# Tuning a Helical Minibinder Against a Fungal GTP-Binding Protein

The target, a GTP-binding protein from Agaricomycetes: MAANYSSTQSSSPLNQRPKLNVHRSSSDSVARTKILLLGLRRAGKTSIQQVLFNNLPPKQTFYLETTMRIVKHHVDTVIPLEIWDCPANTTVESLGAPLSQFSTIIFVIDIRDLYNQPISKLVEFIVASYSENPDISLEVFVHKAEKLQEDDKIENFRQIHERVSDRLLDMSPEYEQMQLNFHLTSVYDHSLHEAFSRVLHKLIESLPYLEELLNVFCAVRPDQ

The starting 64-residue minibinder: SKYTLEELLKILKSMKSGMDKQYKKAEEAGGEDSPRYFLVFNFEDFYELVKELIEIVEKLIKEQ

Modelled complex:
């Protein structure tokens, strides 16, 4: 049992009626934390979403179809989420929403893909999002780790990390201060769920209402 | 204050509901042996905090 932290979840309530006859604005827009899910064709974005949130068996991910339009998934975890599963050809301009709306970018790169295209696309989104929201969480899932033997896995992971870092530094020394988190992931073991739990943990720390929740908690407890 | 107590309560109940669903999915996927348990076990302290905050906020609303 791997209990690095404790965590939380809500239960389903009643059948149907929203509470009273008045439609509350906060009810309509229960604030969902927005996550942008990006990656090139066949990187595994949709399989990640299905395995994580719909209990799809990993062997059935082979039959998933390519995402052709942005699909917004509402996911009920410890934080209510809205995950934008974006087609491979999505650009910053075609996204149709400001990057400042997102708390996290998850960029999926196939660990075997050492070409320049995934790196260039990732860097494009990193730079654009950093200029709009320097506090955005930047998470890279170096995915399909099960496709490589251990030595190749380590080397390819290092190369991907290095190429991203080098590209950012070539653009500006300012980008050295960016905090990018790289995760080795596979749908065939716990590594994907572990990586996503780390993303969620970081999101909790940045919730806009966290300070008010803590203030409420402290206000009713004895202090020093 | 950026949020009313009623807004905070709604958020807290949504968090609790989400965690209850994740516990259920983890049990359906094999319980503690399932990789899905990472989405539950790693947040247990926060889940307990959320449940406690619901009680606190409900009491504060009632006392208004």
């Amino acid at each position: 049992m791997a209990a690095n932290y404790s965590s939380t979840q809500s239960s389903s309530p009643l059948n149907q009626r929203p509470k009273l006859n008045v439609h509350r604005s906060s009810s309509d827009s229960v604030a969902r934390t927005k996550i942008l899910l990006l990656g090139l064709r066949r990187a595994g974005k949709t399989s990640i979403q299905q395995v994580l949130f719909n209990n799809l068996p990993p062997k059935q991910t082979f039959y998933l179809e390519t995402t052709m339009r942005i699909v917004k998934h509402h996911v009920d975890t410890v934080i209510p989420l809205e995950i934008w599963d974006c087609p491979a050809n999505t650009t910053v301009e075609s996204l149709g929403a400001p990057l400042s709306q997102f708390s996290t970018i998850i960029f999926v790169i196939d660990i075997r893909d050492l070409y320049n295209q995934p790196i260039s696309k990732l860097v494009e989104f990193i730079v654009a999002s950093y200029s709009e929201n320097p506090d955005i969480s930047l998470e890279v899932f170096v995915h399909k780790a099960e496709k490589l033997q251990e030595d190749d896995k380590i080397e390819n992971f290092r190369q991907i990390h290095e190429r991203v870092s080098d590209r950012l530094l070539d653009m500006s020394p300012e980008y050295e201060q960016m905090q990018l988190n790289f995760h080795l992931t596979s749908v065939y073991d716990h590594s994907l769920h572990e990586a996503f739990s780390r993303v969620l943990h970081k999101l909790i720390e940045s919730l806009p209402y966290l300070e008010e929740l803590l203030n409420v908690f402290c206000a009713v407890r004895p202090d020093q | 204050s950026k949020y009313t107590l009623e807004e905070l309560l709604k958020i807290l109940k949504s968090m609790k509901s989400g965690m209850d669903k994740q516990y259920k999915k983890a049990e359906e996927a094999g319980g503690e042996d399932s990789p899905r348990y990472f989405l539950v076990f790693n947040f247990e302290d926060f889940y307990e905090l959320v449940k406690e905050l619901i009680e606190i906020v409900e009491k504060l609303i009632k006392e208004q």

The binder's first helix runs past target V30, the D76–V78 stretch and Y209. Its second follows a helical surface from target H190 to V220. All structures and binding changes here are computed, not observed.

Mutations are always in the binder. Each mutant is compared with the baseline, the best design so far.

## K10H and K13L

Problem: K10 rests on target V30, while K13 has no stable contact. What should K10H with K13L do to binding?

Solution: Probably nothing, the prediction says. The binder shifts, H10 only grazes V30, and L13 finds no partner.

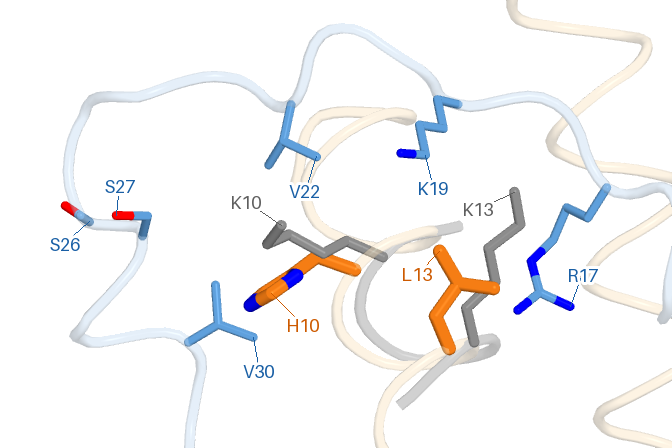
K10H and K13L near target S26, S27 and V30, with old side chains gray, new ones orange and target residues blue. These views use one predicted model apiece and draw its polar contacts as dashes; a bond that most other predictions lack is treated as absent in the text.

## M15S and F41Y

Problem: M15 lies against target Y209, and F41 makes no lasting contact. Do M15S and F41Y make a weaker binder?

Solution: No, predicted binding is about unchanged. The binder moves and S15 hydrogen-bonds to target V78's backbone, perhaps offsetting the lost packing. Y41 stays unengaged.

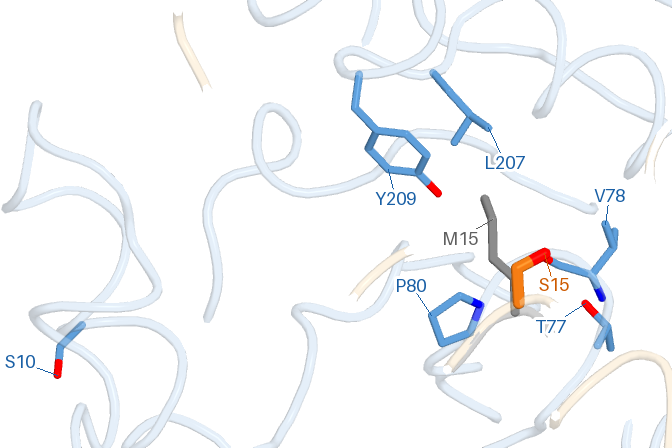
M15S with target V78, P80 and Y209.

## K10E and L39F

Problem: K10 meets target V30, and L39 sits against target H193, F196 and S197. Does K10E with L39F outperform the baseline?

Solution: No, modelled performance is on par. In a shifted pose, F39 also reaches target L200, but E10 only skims V30 and binder F38 loses H193.

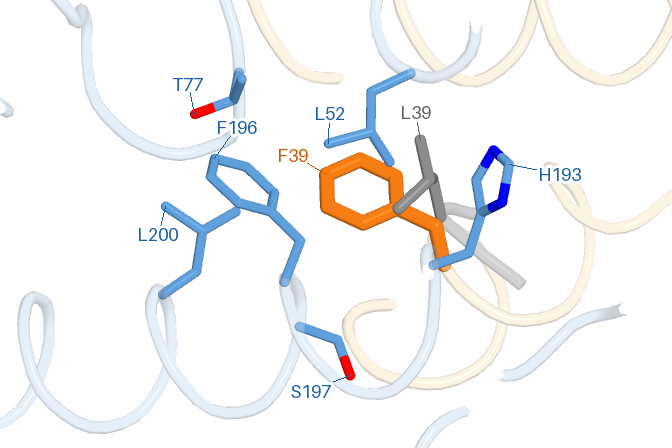
L39F among target H193, F196, S197 and L200.

## L8V and E52N

Problem: L8 contacts target E212 and L213. E52 touches target F217 and forms a salt bridge with R221. Before ordering L8V with E52N, should we expect harm?

Solution: Yes, predicted binding suffers. The binder shifts, V8 hardly reaches the target, and N52 disengages. Shorter side chains or the lost charge could be responsible.

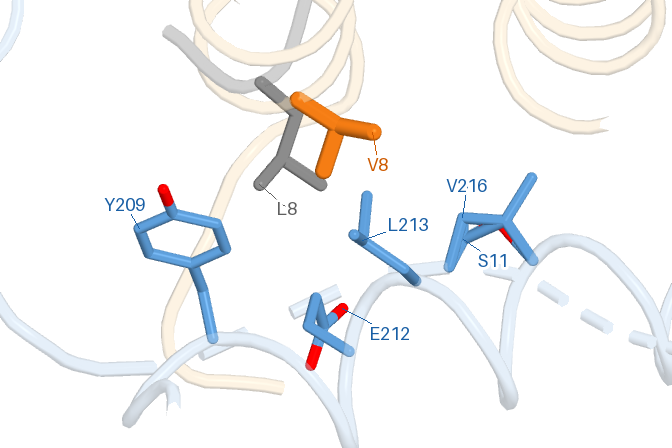
L8V beside target E212, L213 and V216.

## K13E and E44Q

Problem: Neither K13 nor E44 holds a target contact. Does K13E with E44Q bind less or more avidly?

Solution: About equally, by prediction. The pose changes, but both positions stay unengaged, which probably explains their tolerance of charge changes.

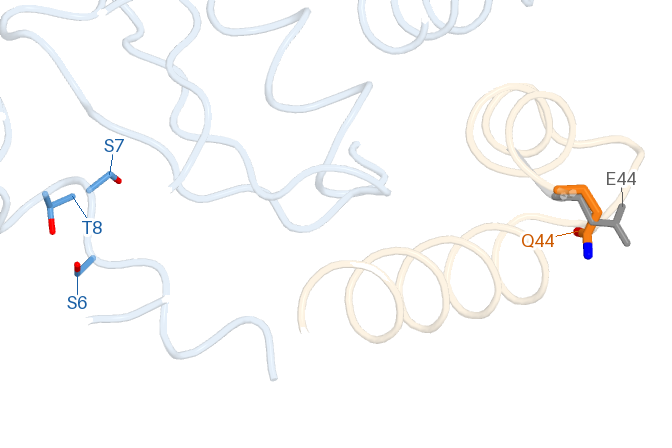
E44Q with target S6, S7 and T8.

## S17Y and G18L

Problem: S17 has no regular partner, and G18 brushes target D76 and T77. What would you expect from S17Y with G18L?

Solution: Weaker binding is predicted. Y17 stays free, while L18 presses on target D76, I79 and P80. The binder moves, losing packing from K10 and K21 and a hydrogen bond from K25. Added bulk may be displacing the first helix.

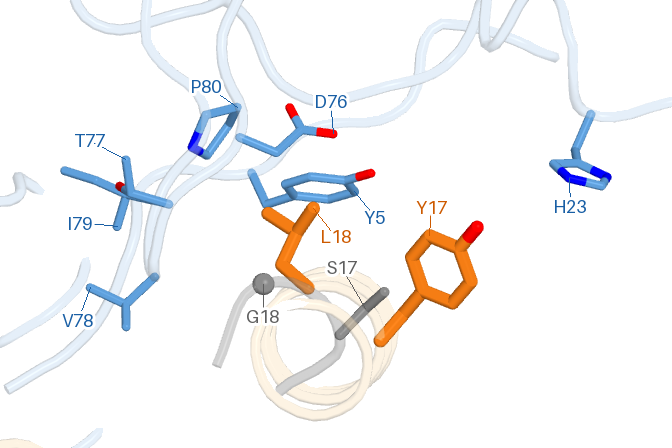
G18L and S17Y near target D76, I79 and P80.

## M19Q and L39F

Problem: M19 touches target V78, and L39 touches target H193, F196 and S197. Do M19Q and L39F weaken binding?

Solution: No, they are predicted to strengthen it, and both enter the baseline. As the binder resettles, Q19 keeps V78, binder M15 gains it, and F39 adds target L52. The ring may fill this largely hydrophobic patch better, but L39F was neutral alongside K10E, so it cannot claim sole credit.

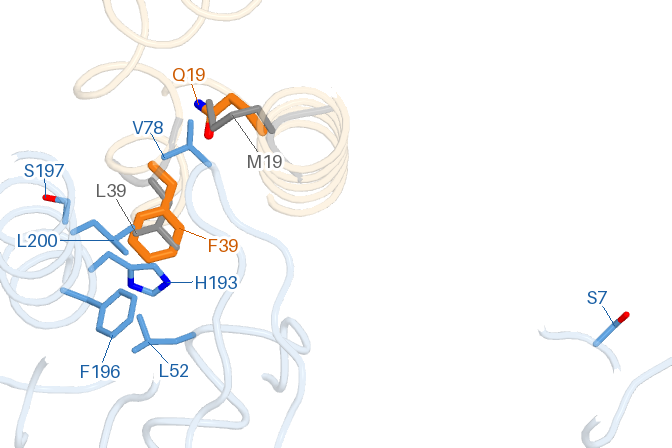
L39F and M19Q with target L52, V78, H193 and F196.

## F46T and I56V

Problem: F46 covers target V78 and I204, and I56 meets target V220. Does F46T with I56V beat the baseline?

Solution: No, they are computed to be level. V56 keeps V220, while T46 nearly loses both partners. A new hydrogen bond from binder N42 to target E194 may compensate.

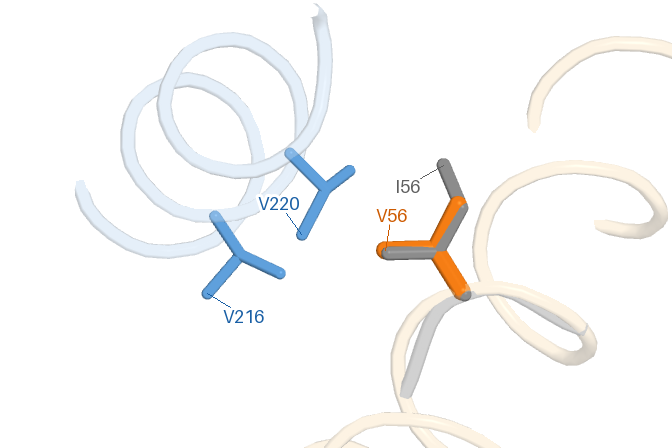
I56V near target V216 and V220, with the old binder laid onto the new pose.

## Y3F and K10R

Problem: Y3 leans on target Y209 and E212, while K10 now just skims target S29 and V30. Would ordering Y3F with K10R cost us binding?

Solution: No, the prediction is essentially neutral. F3 keeps both partners and adds target P208, suggesting the hydroxyl is dispensable. R10 reaches target D28.

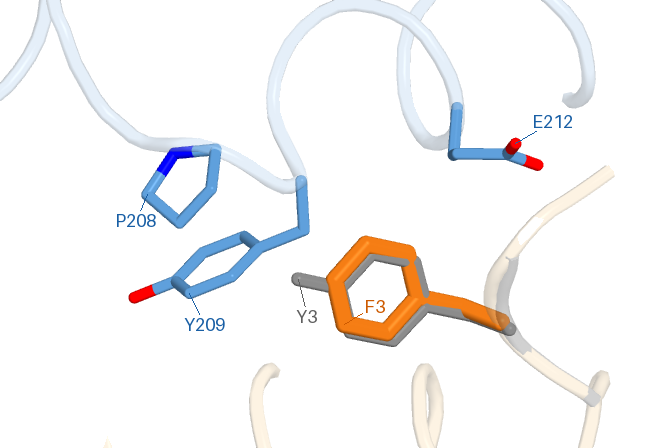
Y3F against target P208, Y209 and E212.

## L8Q and E52D

Problem: L8 nestles against target E212 and L213, and E52 against target F217. Does L8Q with E52D bind less or more avidly?

Solution: Less avidly, as modelled. Q8 makes only glancing contact, and D52 trades F217 for a salt bridge with target R221. Both mutants at these positions lose packing, a likelier common cause than charge, though neither separates the two sites.

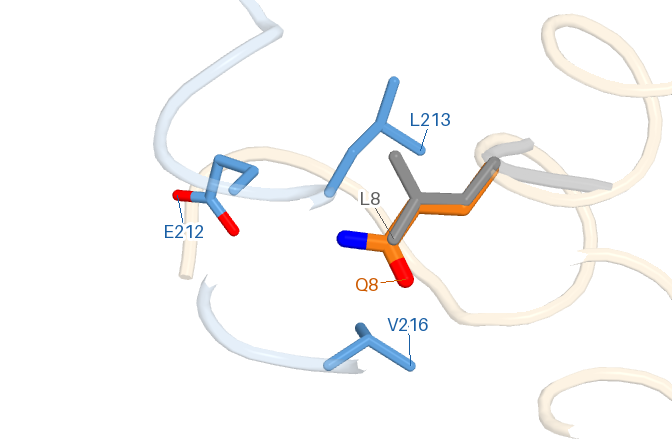
L8Q near target E212, L213 and V216, with the old binder laid onto the new pose.

## S14A and N42E

Problem: S14 touches target V30. N42 hydrogen-bonds to target S197 and has a backbone hydrogen bond with H201. What should S14A with N42E do?

Solution: The prediction is stronger binding, so both are kept. A14 retains V30. E42 packs against S197 and H201, keeps the backbone bond and adds another hydrogen bond to H201. Glutamate's reach may suit the histidine, and alanine favors helices, so either could contribute.

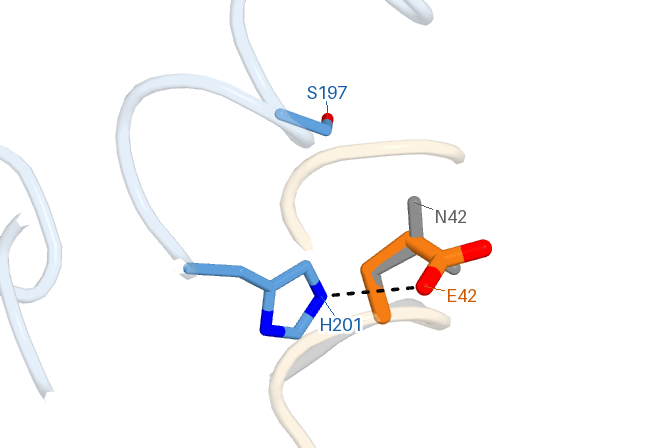
N42E with target S197 and H201.

## Q19M and I56E

Problem: Q19 contacts target V78, and I56 contacts target V220. Do Q19M and I56E make a weaker binder?

Solution: Yes, weaker in the model. Both keep their partners, but E56 puts a charge against a hydrophobic patch where valine was tolerated. Reverting position 19 may matter too, as binder F39 swaps target L52 for L200.

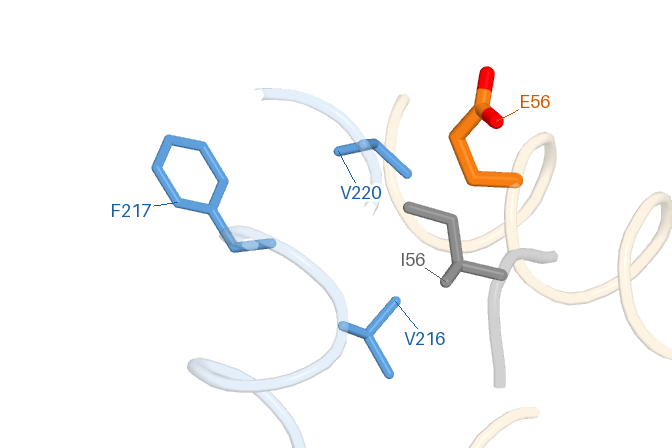
I56E beside target V216, F217 and V220.

## Y3V and K10M

Problem: Y3 sits on target Y209 and E212, and K10 grazes target S29 and V30. Does Y3V with K10M outperform the baseline?

Solution: No, predicted performance is comparable. V3 keeps only E212, while M10 settles on V30. Loss and gain may cancel, or both positions may matter little.

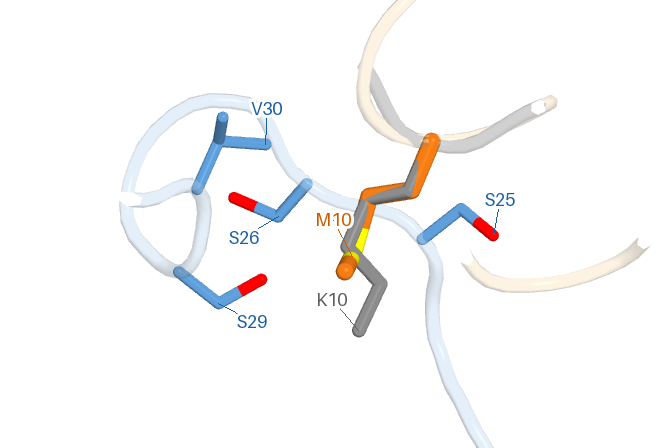
K10M near target S29 and V30, with the old binder laid onto the new pose.

## I11V and K21M

Problem: I11 touches target Y209, and K21 forms a salt bridge with target D76. Before we order I11V with K21M, does it hurt?

Solution: No, it is modelled as neutral. V11 holds Y209 and adds target V30. M21 gives up the salt bridge, which therefore seems expendable here.

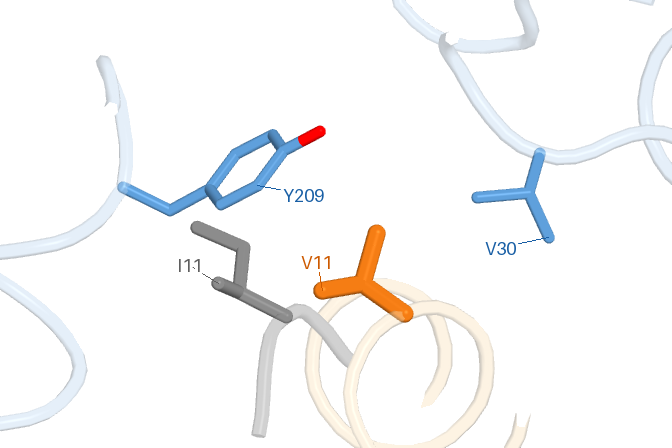
I11V with target V30 and Y209.

## I11L and R36M

Problem: I11 contacts target Y209. R36 hydrogen-bonds to target N55 and the backbones of V51 and L52. Does I11L with R36M bind less or more avidly?

Solution: Equally avidly, by prediction. L11 keeps Y209 and adds target A31, while M36 rests on target H193. New packing may offset the lost hydrogen bonds.

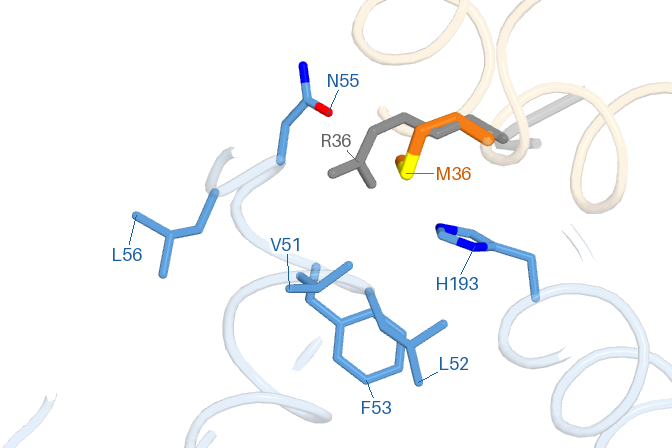
R36M near target V51, L52, N55 and H193.

## F38V and L53A

Problem: F38 lies on target H190, H193 and E194, and L53 on target L213 and F217. What would you expect from F38V with L53A?

Solution: Binding is predicted to strengthen, and both join the baseline. V38 keeps all three partners, A53 keeps only F217, and binder V57 gains target V216, though E52 loses its salt bridge to target R221. Smaller side chains may seat the second helix better, but the contacts do not clearly explain the gain.

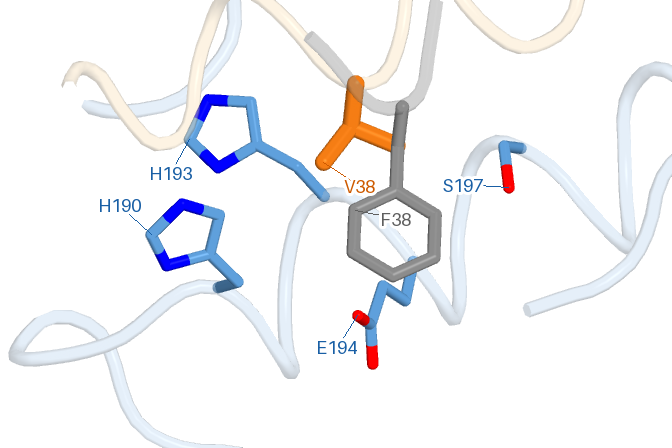
F38V against target H190, H193 and E194.

## M15S and V40G

Problem: M15 now spans target V78, P80 and Y209, while V40 has no stable contact. Do M15S and V40G weaken binding?

Solution: Yes, computed binding is weaker. S15 hydrogen-bonds to V78's backbone, G40 stays free, and binder K21 loses target D76. M15S was tolerated earlier, so either methionine now contributes more or glycine destabilizes the second helix.

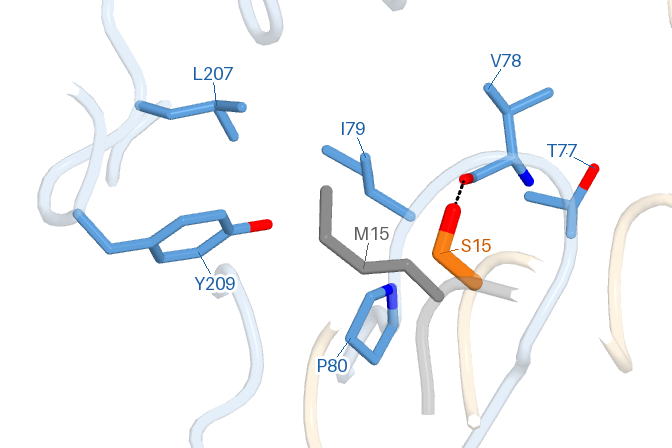
M15S with target V78, P80 and Y209.

## What the target wants

The best design carries S14A, M19Q, F38V, L39F, N42E and L53A. It is predicted to bind far better than the start, with a confidently modelled interface.

Its sequence is: SKYTLEELLKILKAMKSGQDKQYKKAEEAGGEDSPRYVFVFEFEDFYELVKEAIEIVEKLIKEQ

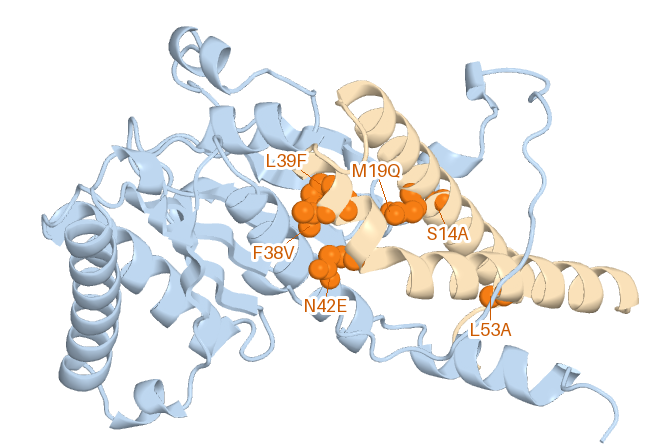
The final complex, target pale blue and binder pale orange, with side chains that differ from the start as orange spheres.

The predictions favor a hydrophobic face on the second helix. Binder F39 sits against target L52, F53 and F196, the untested F43 covers target V78, L200 and I204, and positions 49, 53, 56 and 57 meet the patch around target F217. Glutamate suits position 42, facing target H201, and smaller side chains fit at 38 and 53.

On the first helix, the predictions favor L8 near target Y209, M15 and Q19 at target V78, and alanine at 14. Positions 3, 10 and 13 are permissive, 11 accepts similar hydrophobic residues, and the polar contacts of K21 and R36 appear replaceable.

They argue against bulk at 17 and 18, replacing L8 while shortening E52, a negative charge at 56, and glycine at 40 alongside serine at 15. Since every mutation came with a partner, these preferences are best read as evidence about pairs.